The target is phosphoglycerate mutase from Alphaproteobacteria.

Target sequence: MKNSVTEWWLIRHAPTINPEKAVYGALDLDIHMPSEEAFQNLSDALPENPIWMISHLSRTRKTLDGILAARGGHNVDVHVEQRFGEQNFGDWEGRPSAEVWAEIRENDKSWPADIRPPGGETFSEVSNRVQEAALDWSRKITDRSVVAVLHAGSIRGFLSAAMGGAPLAALSYTIETLSITRCDYLGPESWRINFVNRLAG

Starting nanobody, numbered sequentially: QVQLVESGGGLVQAGGSLRLSCAASGITFSELLLGWYRQAPGKERELVAGIGSSGSSTYYADSVKGRFTISRDNAKNTVYLQMNSLKPEDTAVYYCAAFVFDGTFNLYWGQGTQVTVSS

Here is the predicted structure of the unmutated complex.
Amino acid sequence: MKNSVTEWWLIRHAPTINPEKAVYGALDLDIHMPSEEAFQNLSDALPENPIWMISHLSRTRKTLDGILAARGGHNVDVHVEQRFGEQNFGDWEGRPSAEVWAEIRENDKSWPADIRPPGGETFSEVSNRVQEAALDWSRKITDRSVVAVLHAGSIRGFLSAAMGGAPLAALSYTIETLSITRCDYLGPESWRINFVNRLAG
Amino acid sequence: QVQLVESGGGLVQAGGSLRLSCAASGITFSELLLGWYRQAPGKERELVAGIGSSGSSTYYADSVKGRFTISRDNAKNTVYLQMNSLKPEDTAVYYCAAFVFDGTFNLYWGQGTQVTVSS
């Protein structure tokens, strides 16, 4: 009969405290607190009564707390989904990203979605676990909005899922901190991408 | 804004040659890992040739080894694909691609240039 719609509102967390510009995927860095105005603008762009979701990394919780404070909200249920965590960059984490890039750009024949940091994940693997989580939640949540505060890599993985499993294409999207990316789950095997990387304010 | 602009495509007879060029702007060219991909009708996009940031490391798909040569000119911010001994199965849209890592992977594409090899 009528297909239910799950509206996904994907937000990349606030900028991290990262003066060394280190690779930080699974590394749990703190955030630079955005201005009250930035949180208010973001809050005003979001639906009124969504289901709230974060990953297990503290930067997503801290960003959501700022959004909720701007809305005057208290006592909301927040779902934690570990499968929406950022790409684990393994042995690259903690190293300056420029140093890591200098090492791999000369010699690596693997191409972006399949490059494996030693001890880490490929982006294709991130895309797969994000797709599983996105489908699982979309089947449980019908005719509702979900606001999920996530990461650049996991939002790209979500876009890959929405495009029918396209991790290489998903790496072409810029996902800025505090941006909103909007997708609809329309039913089995059907997604709509409404917009990507929209900044409020 | 990062831009990649391909040129040099066209129609050529089997056994002929073409040279593709891709000019990059809006990014530090000397730090890029660069490649050429192609997409034939009904097929997925495939890596044809790749070249490291200094130009000393190259990769070629087995189907083009010995016939295609990738090169780069960092002073001109341009990557090239010299295609010799072309075959009808080389017919595809050819895309320039640039790859950089800055804490996350960033992949940039040109709009593509059509290569058609007639038998």

All structures here are computed, and the effect of each change is inferred from those predictions rather than measured.

## Candidate 1: Ser53Gly

The Ser53Gly variant keeps the predicted strength of the reference, here the starting nanobody. In CDR2, Ser53 rests against target Arg105 and hydrogen-bonds to target Glu106. Glycine gives up both contacts but makes a backbone-to-backbone hydrogen bond with Arg105, which may compensate. Serine stays.

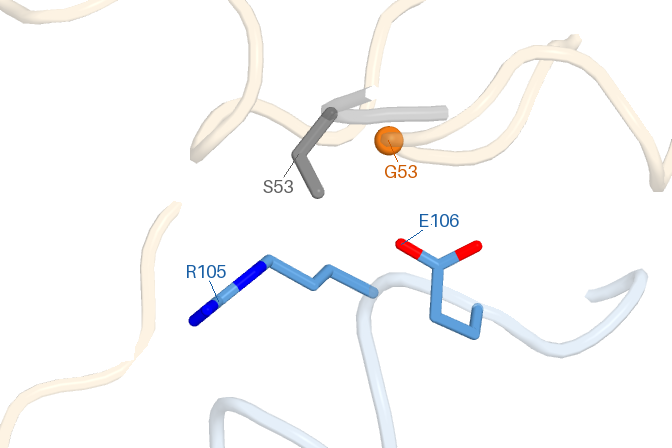
Ser53Gly beside target Arg105 and Glu106, with the old side chain gray, the new one orange and target residues blue. Here and below, any dashes link polar atoms that lie close in one sampled model; some don't hold up in repeat predictions, and the text doesn't count them.

## Candidate 2: Phe99Ile+Thr104Asp

If Phe99Ile+Thr104Asp were made, binding would probably be about the same. In CDR3, Phe99 contacts target Trp101, Pro112 and Ile115, whereas isoleucine reaches only Pro112. Asp104 loses threonine's hydrogen bond to target Arg156 and puts negative charge near target Glu86. The contacts don't explain why these losses are tolerated. Neither change is kept.

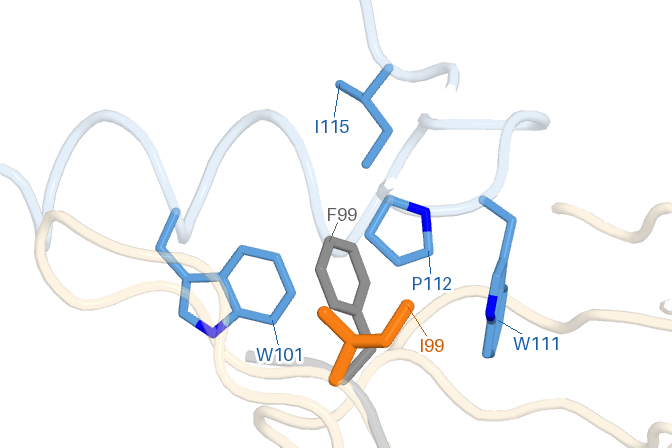
Phe99Ile with target Trp101, Trp111, Pro112 and Ile115.

## Candidate 3: Phe99Leu

With Phe99Leu, predicted binding improves. Leucine lets go of target Ile115 but, unlike isoleucine, holds both Trp101 and Pro112. Nearby, binder Leu107 gains contact with Pro112, while binder Phe105 loses target Leu171. Leucine's shape may let the loop settle better on this hydrophobic patch. This becomes the reference.

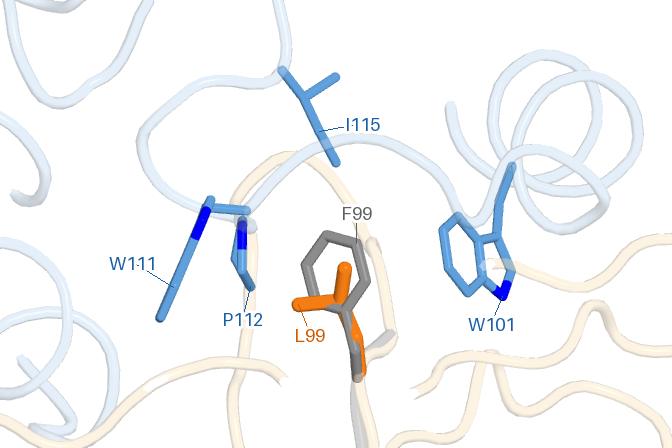
Phe99Leu with target Trp101, Trp111, Pro112 and Ile115.

## Candidate 4: Leu33Trp+Ser53Tyr

Computationally, Leu33Trp+Ser53Tyr binds far less well than the reference. Leu33, in CDR1, lies against target Trp101, Arg105 and Asp108, and Ser53 against target Arg105 and Glu106. The variant cannot be placed reliably, so its contacts are unknown. Crowding by the large aromatics is plausible, and both are dropped.

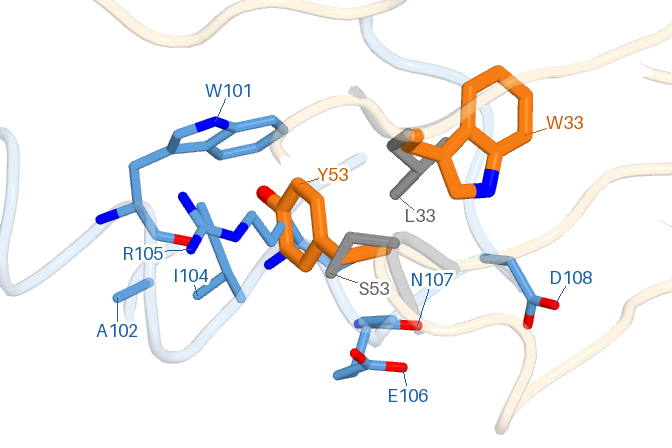
Leu33Trp+Ser53Tyr laid onto the earlier design's pose, near target Trp101, Arg105, Glu106 and Asp108.

## Candidate 5: Val100Tyr+Thr104Asn

The prediction for Val100Tyr+Thr104Asn is improved binding. Binder Tyr100 leans on target Trp101 as valine does, perhaps helped by its broader aromatic face. Asn104 gives up the hydrogen bond to target Arg156 and only grazes that residue, Arg12, Glu86 and Ala152. Neither change can be credited alone, and both enter the reference.

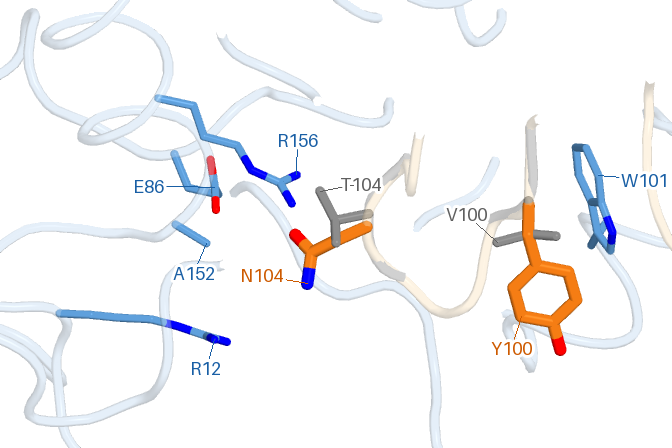
Val100Tyr+Thr104Asn with target Trp101, Arg12, Glu86 and Arg156.

## Candidate 6: Ser57Asp+Phe105Tyr

All told, Ser57Asp+Phe105Tyr is predicted to bind more weakly. Asp57, in CDR2, loses serine's hydrogen bond to the backbone of target Glu106 and sits loosely beside Glu106 and Asp108, both acidic. Binder Tyr105 keeps its backbone bond to target Arg156 but trades packing on target Trp92, Ile104 and Ile115 for Leu171. Its hydroxyl may suit that hydrophobic pocket poorly, though either change could be responsible. Both are dropped.

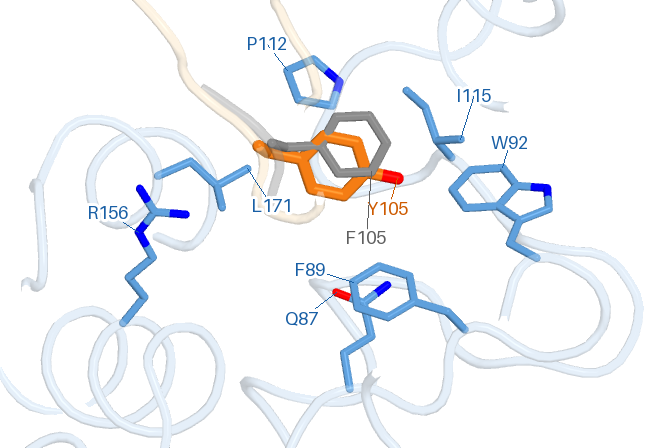
Phe105Tyr with target Trp92, Ile115, Arg156 and Leu171.

## Candidate 7: Ser57Arg+Asn104His

Ser57Arg+Asn104His holds the reference's predicted strength. Arg57 exchanges the hydrogen bond to target Glu106 for packing against target Asp108, and binder Tyr59 picks up target Lys109, possibly an even trade. Binder His104 is as loosely engaged as asparagine, suggesting a tolerant position. The reference stands.

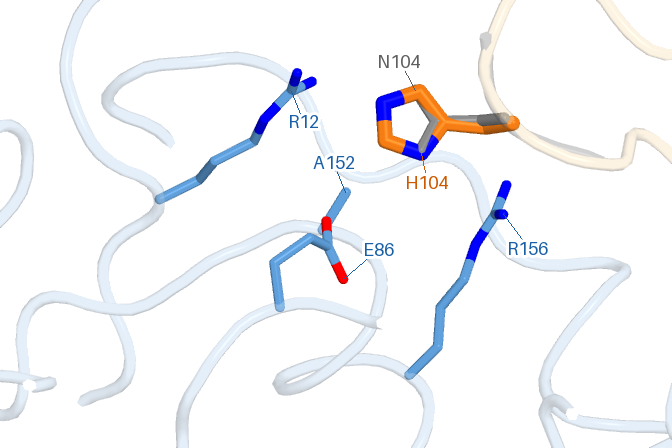
Asn104His with target Arg12, Glu86, Ala152 and Arg156.

## Candidate 8: Phe101Val+Gly103His

Making Phe101Val+Gly103His would probably compromise binding severely. Binder Phe101 nestles among target Val23, Phe89, Trp92, Ser97, Val100 and Trp101, while binder Gly103 skims Phe89 and Ser97. No dependable pose emerges for the variant. Valine likely underfills the pocket, and histidine may crowd it or strain the loop. Neither is kept.

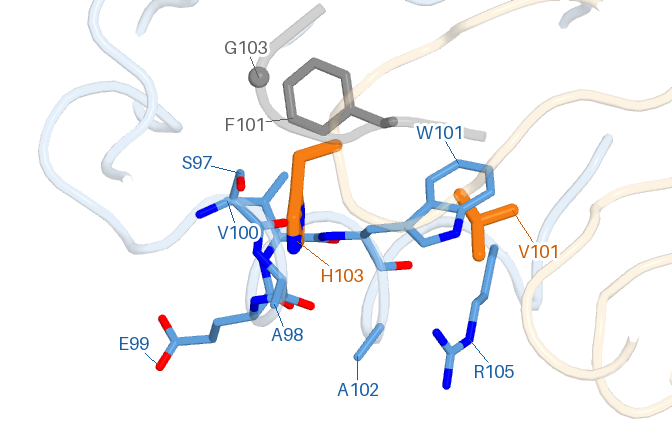
Phe101Val+Gly103His laid onto the earlier design's pose, near target Ser97, Val100 and Trp101.

## Candidate 9: Asp102Glu

With Asp102Glu, modelled binding suffers badly. Binder Asp102 only brushes target Ser97, while the longer glutamate forms a salt bridge with target Arg12. The whole pose shifts: binder Asn104 gains hydrogen bonds to target Glu86 and Gln87, but binder Glu31, Leu33 and Ser53 lose contacts with target Arg105. The new bridge seems to come at the expense of CDR1 and CDR2, so aspartate stays.

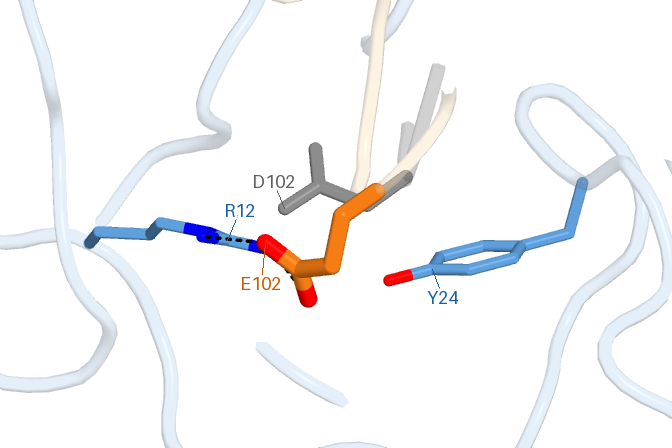
Asp102Glu near target Arg12 and Tyr24, with the old binder laid onto the new pose.

## Candidate 10: Leu33Lys+Ser57Thr

Computationally, Leu33Lys+Ser57Thr compares favorably with the reference. Binder Lys33 gives up target Arg105 but keeps leucine's packing on target Trp101 and Trp111, and adds hydrogen bonds to the backbone of Asp108 and Ser110. Lysine plausibly fits because it pairs a hydrocarbon stem with a hydrogen-bonding tip.

Binder Thr57 keeps serine's bond to the target Glu106 backbone, adds bonds to Glu106 and Asn107, and packs against Glu106 and Lys109. Binder Ser53 swaps its side-chain bond to Glu106 for a backbone one, and binder Ser56 adds another. The two changes' shares can't be separated, and both join the reference.

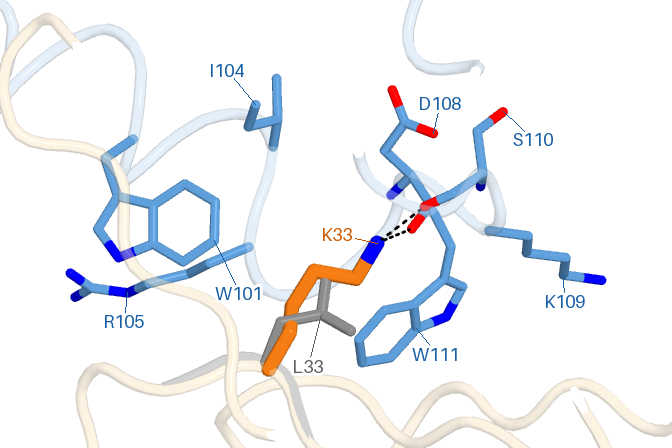
Leu33Lys with target Trp101, Asp108, Ser110 and Trp111.

## Candidate 11: Ser56Met+Leu107Met

The prediction for Ser56Met+Leu107Met is essentially unaltered binding. Binder position 56 bonds to target Glu106 through its backbone, which methionine preserves. In CDR3, Met107 keeps target Pro112 and Leu171 and trades Leu168 for Trp111, apparently a comparable hydrophobic fit. Neither is adopted.

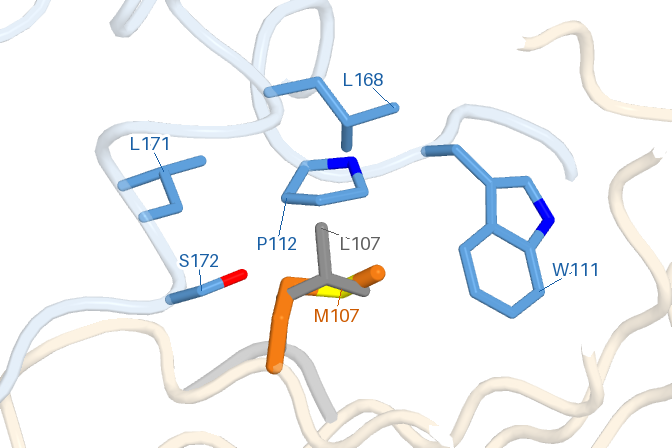
Leu107Met with target Trp111, Pro112, Leu168 and Leu171.

## Candidate 12: Glu31Met

Overall, Glu31Met is expected to bind no differently. This CDR1 position keeps its backbone hydrogen bond to target Trp101 and loses its packing on target Arg105, so that side-chain contact seems to add little. Glutamate stays.

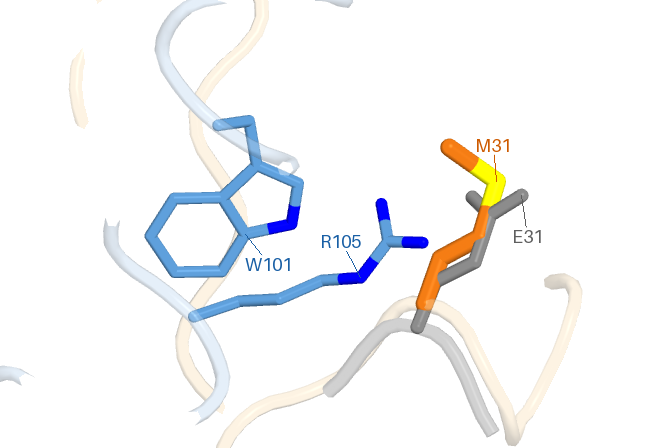
Glu31Met with target Trp101 and Arg105.

## Candidate 13: Glu31Tyr+Ser53Tyr

Glu31Tyr+Ser53Tyr loses predicted strength against the reference. Binder Tyr31 has the same contact as the tolerated methionine, which points suspicion at Tyr53. That residue still touches target Arg105 but loses the backbone-to-backbone bond, and binder Ser56 and Thr57 lose hydrogen bonds to target Glu106, with Thr57 also losing Asn107. The ring may push CDR2 out of place. Both changes are dropped.

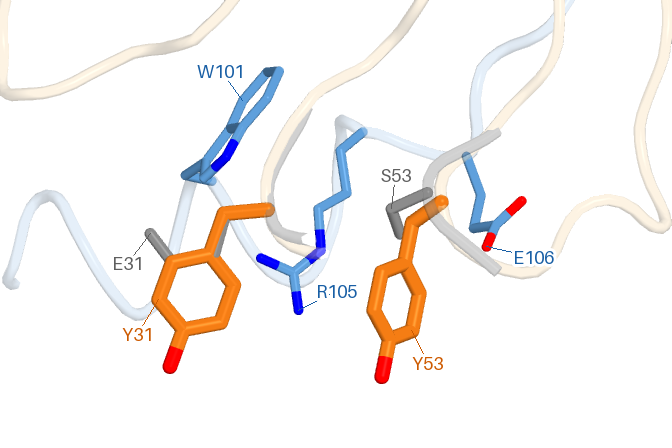
Glu31Tyr+Ser53Tyr with target Trp101, Arg105 and Glu106.

## Candidate 14: Tyr59Ile

Tyr59Ile would probably leave binding as it is. At this CDR2 position, isoleucine lies against target Lys109 just as tyrosine does, suggesting that the contact needs neither ring nor hydroxyl. The reference keeps tyrosine.

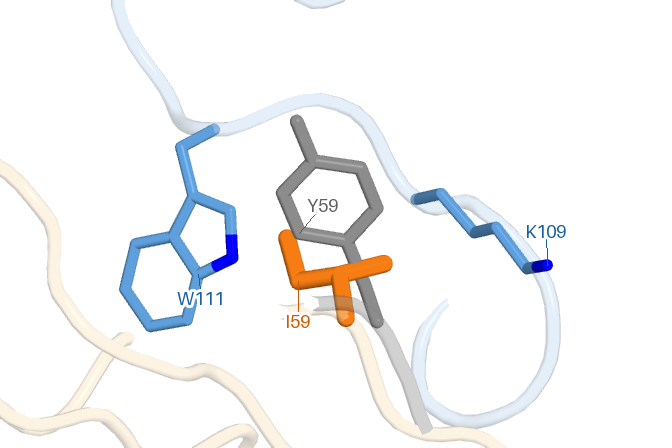
Tyr59Ile with target Lys109 and Trp111.

## Candidate 15: Ser53Lys+Gly55Ala

With Ser53Lys+Gly55Ala, predicted binding suffers. Binder Lys53 keeps the backbone bond with target Arg105 but brings a positive charge next to it, and binder Ala55 loses glycine's faint contact with target Glu106. Binder Ser54, Ser56 and Thr57 each lose a hydrogen bond to Glu106. Repulsion, bulk or the loss of a flexible glycine could be responsible, and neither change is kept.

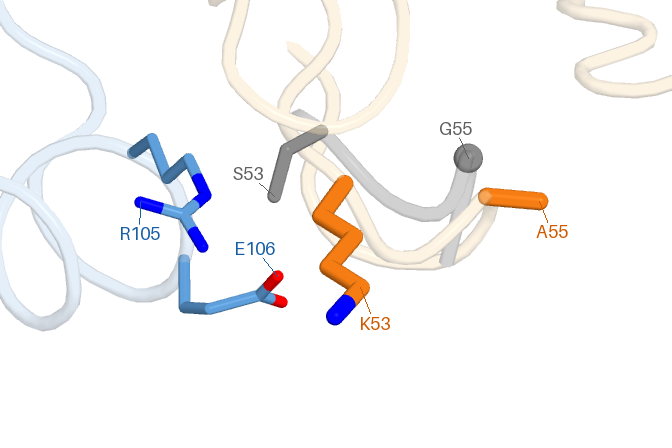
Ser53Lys+Gly55Ala with target Arg105 and Glu106.

## Candidate 16: Ser30Val+Ser53Gln

Computationally, Ser30Val+Ser53Gln compares unfavorably with the reference. Binder position 30 hardly reaches target Arg105 with either side chain. Binder Gln53 adds a hydrogen bond to Arg105, yet binder Ser56 and Thr57 again lose their backbone bonds to target Glu106, although Ser56 gains a side-chain one. The recurring loss suggests that larger residues at 53 disturb the loop whatever their charge. Both changes are dropped.

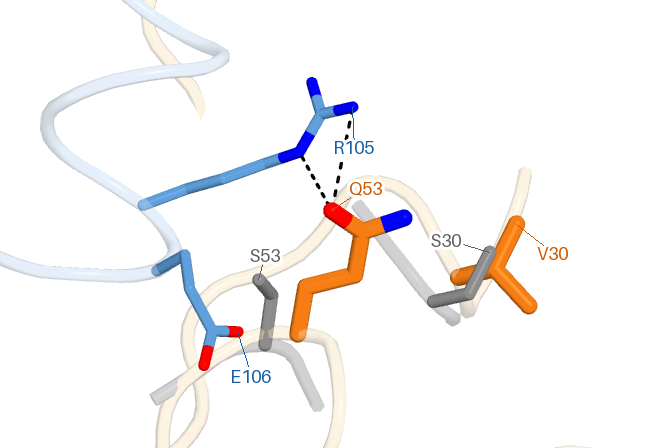
Ser30Val+Ser53Gln with target Arg105 and Glu106.

## The resulting design

Candidate 10 is the best overall, carrying Leu33Lys+Ser57Thr+Phe99Leu+Val100Tyr+Thr104Asn. It has a confidently modelled interface and is predicted to bind far better than the starting nanobody.

Final sequence: QVQLVESGGGLVQAGGSLRLSCAASGITFSELKLGWYRQAPGKERELVAGIGSSGSTTYYADSVKGRFTISRDNAKNTVYLQMNSLKPEDTAVYYCAALYFDGNFNLYWGQGTQVTVSS

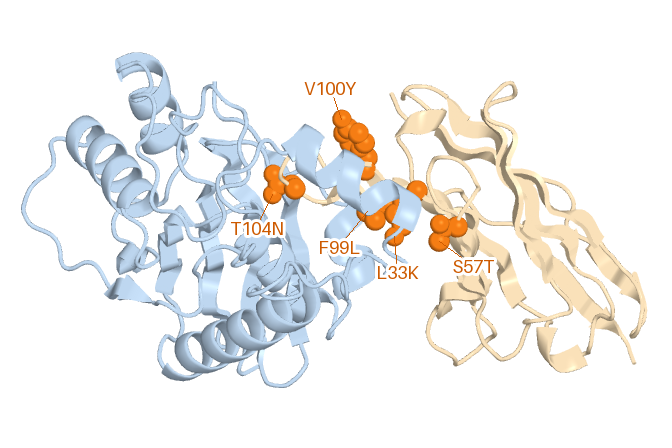
The final complex, with the target pale blue, the binder pale orange and side chains that differ from the start shown as orange spheres.

## What this target wants

The predictions favor a hydrophobic CDR3: phenylalanine at binder 101 in the pocket around target Phe89, Trp92 and Trp101, phenylalanine at 105 against target Trp92 and Ile115, leucine at 99, and leucine or methionine at 107. Tyr100 and Asn104 are favored as a pair. Binder framework residues Tyr37, Leu47 and Trp109 extend the packing onto target Trp111 and Leu168, though none is varied.

Along target Arg105 to Ser110, the predictions favor hydrogen bonding, much of it involving backbone. That means Lys33 together with Thr57 in the binder, and a small residue at 53. Binder positions 31, 56, 59 and 104 appear more forgiving.

They argue against bulk at binder 53 and against lengthening Asp102, where a new salt bridge comes with a shifted pose. Trp33, Ala55, Asp57, Val101, His103 and Tyr105 in the binder also warrant caution, though each appears only alongside another change.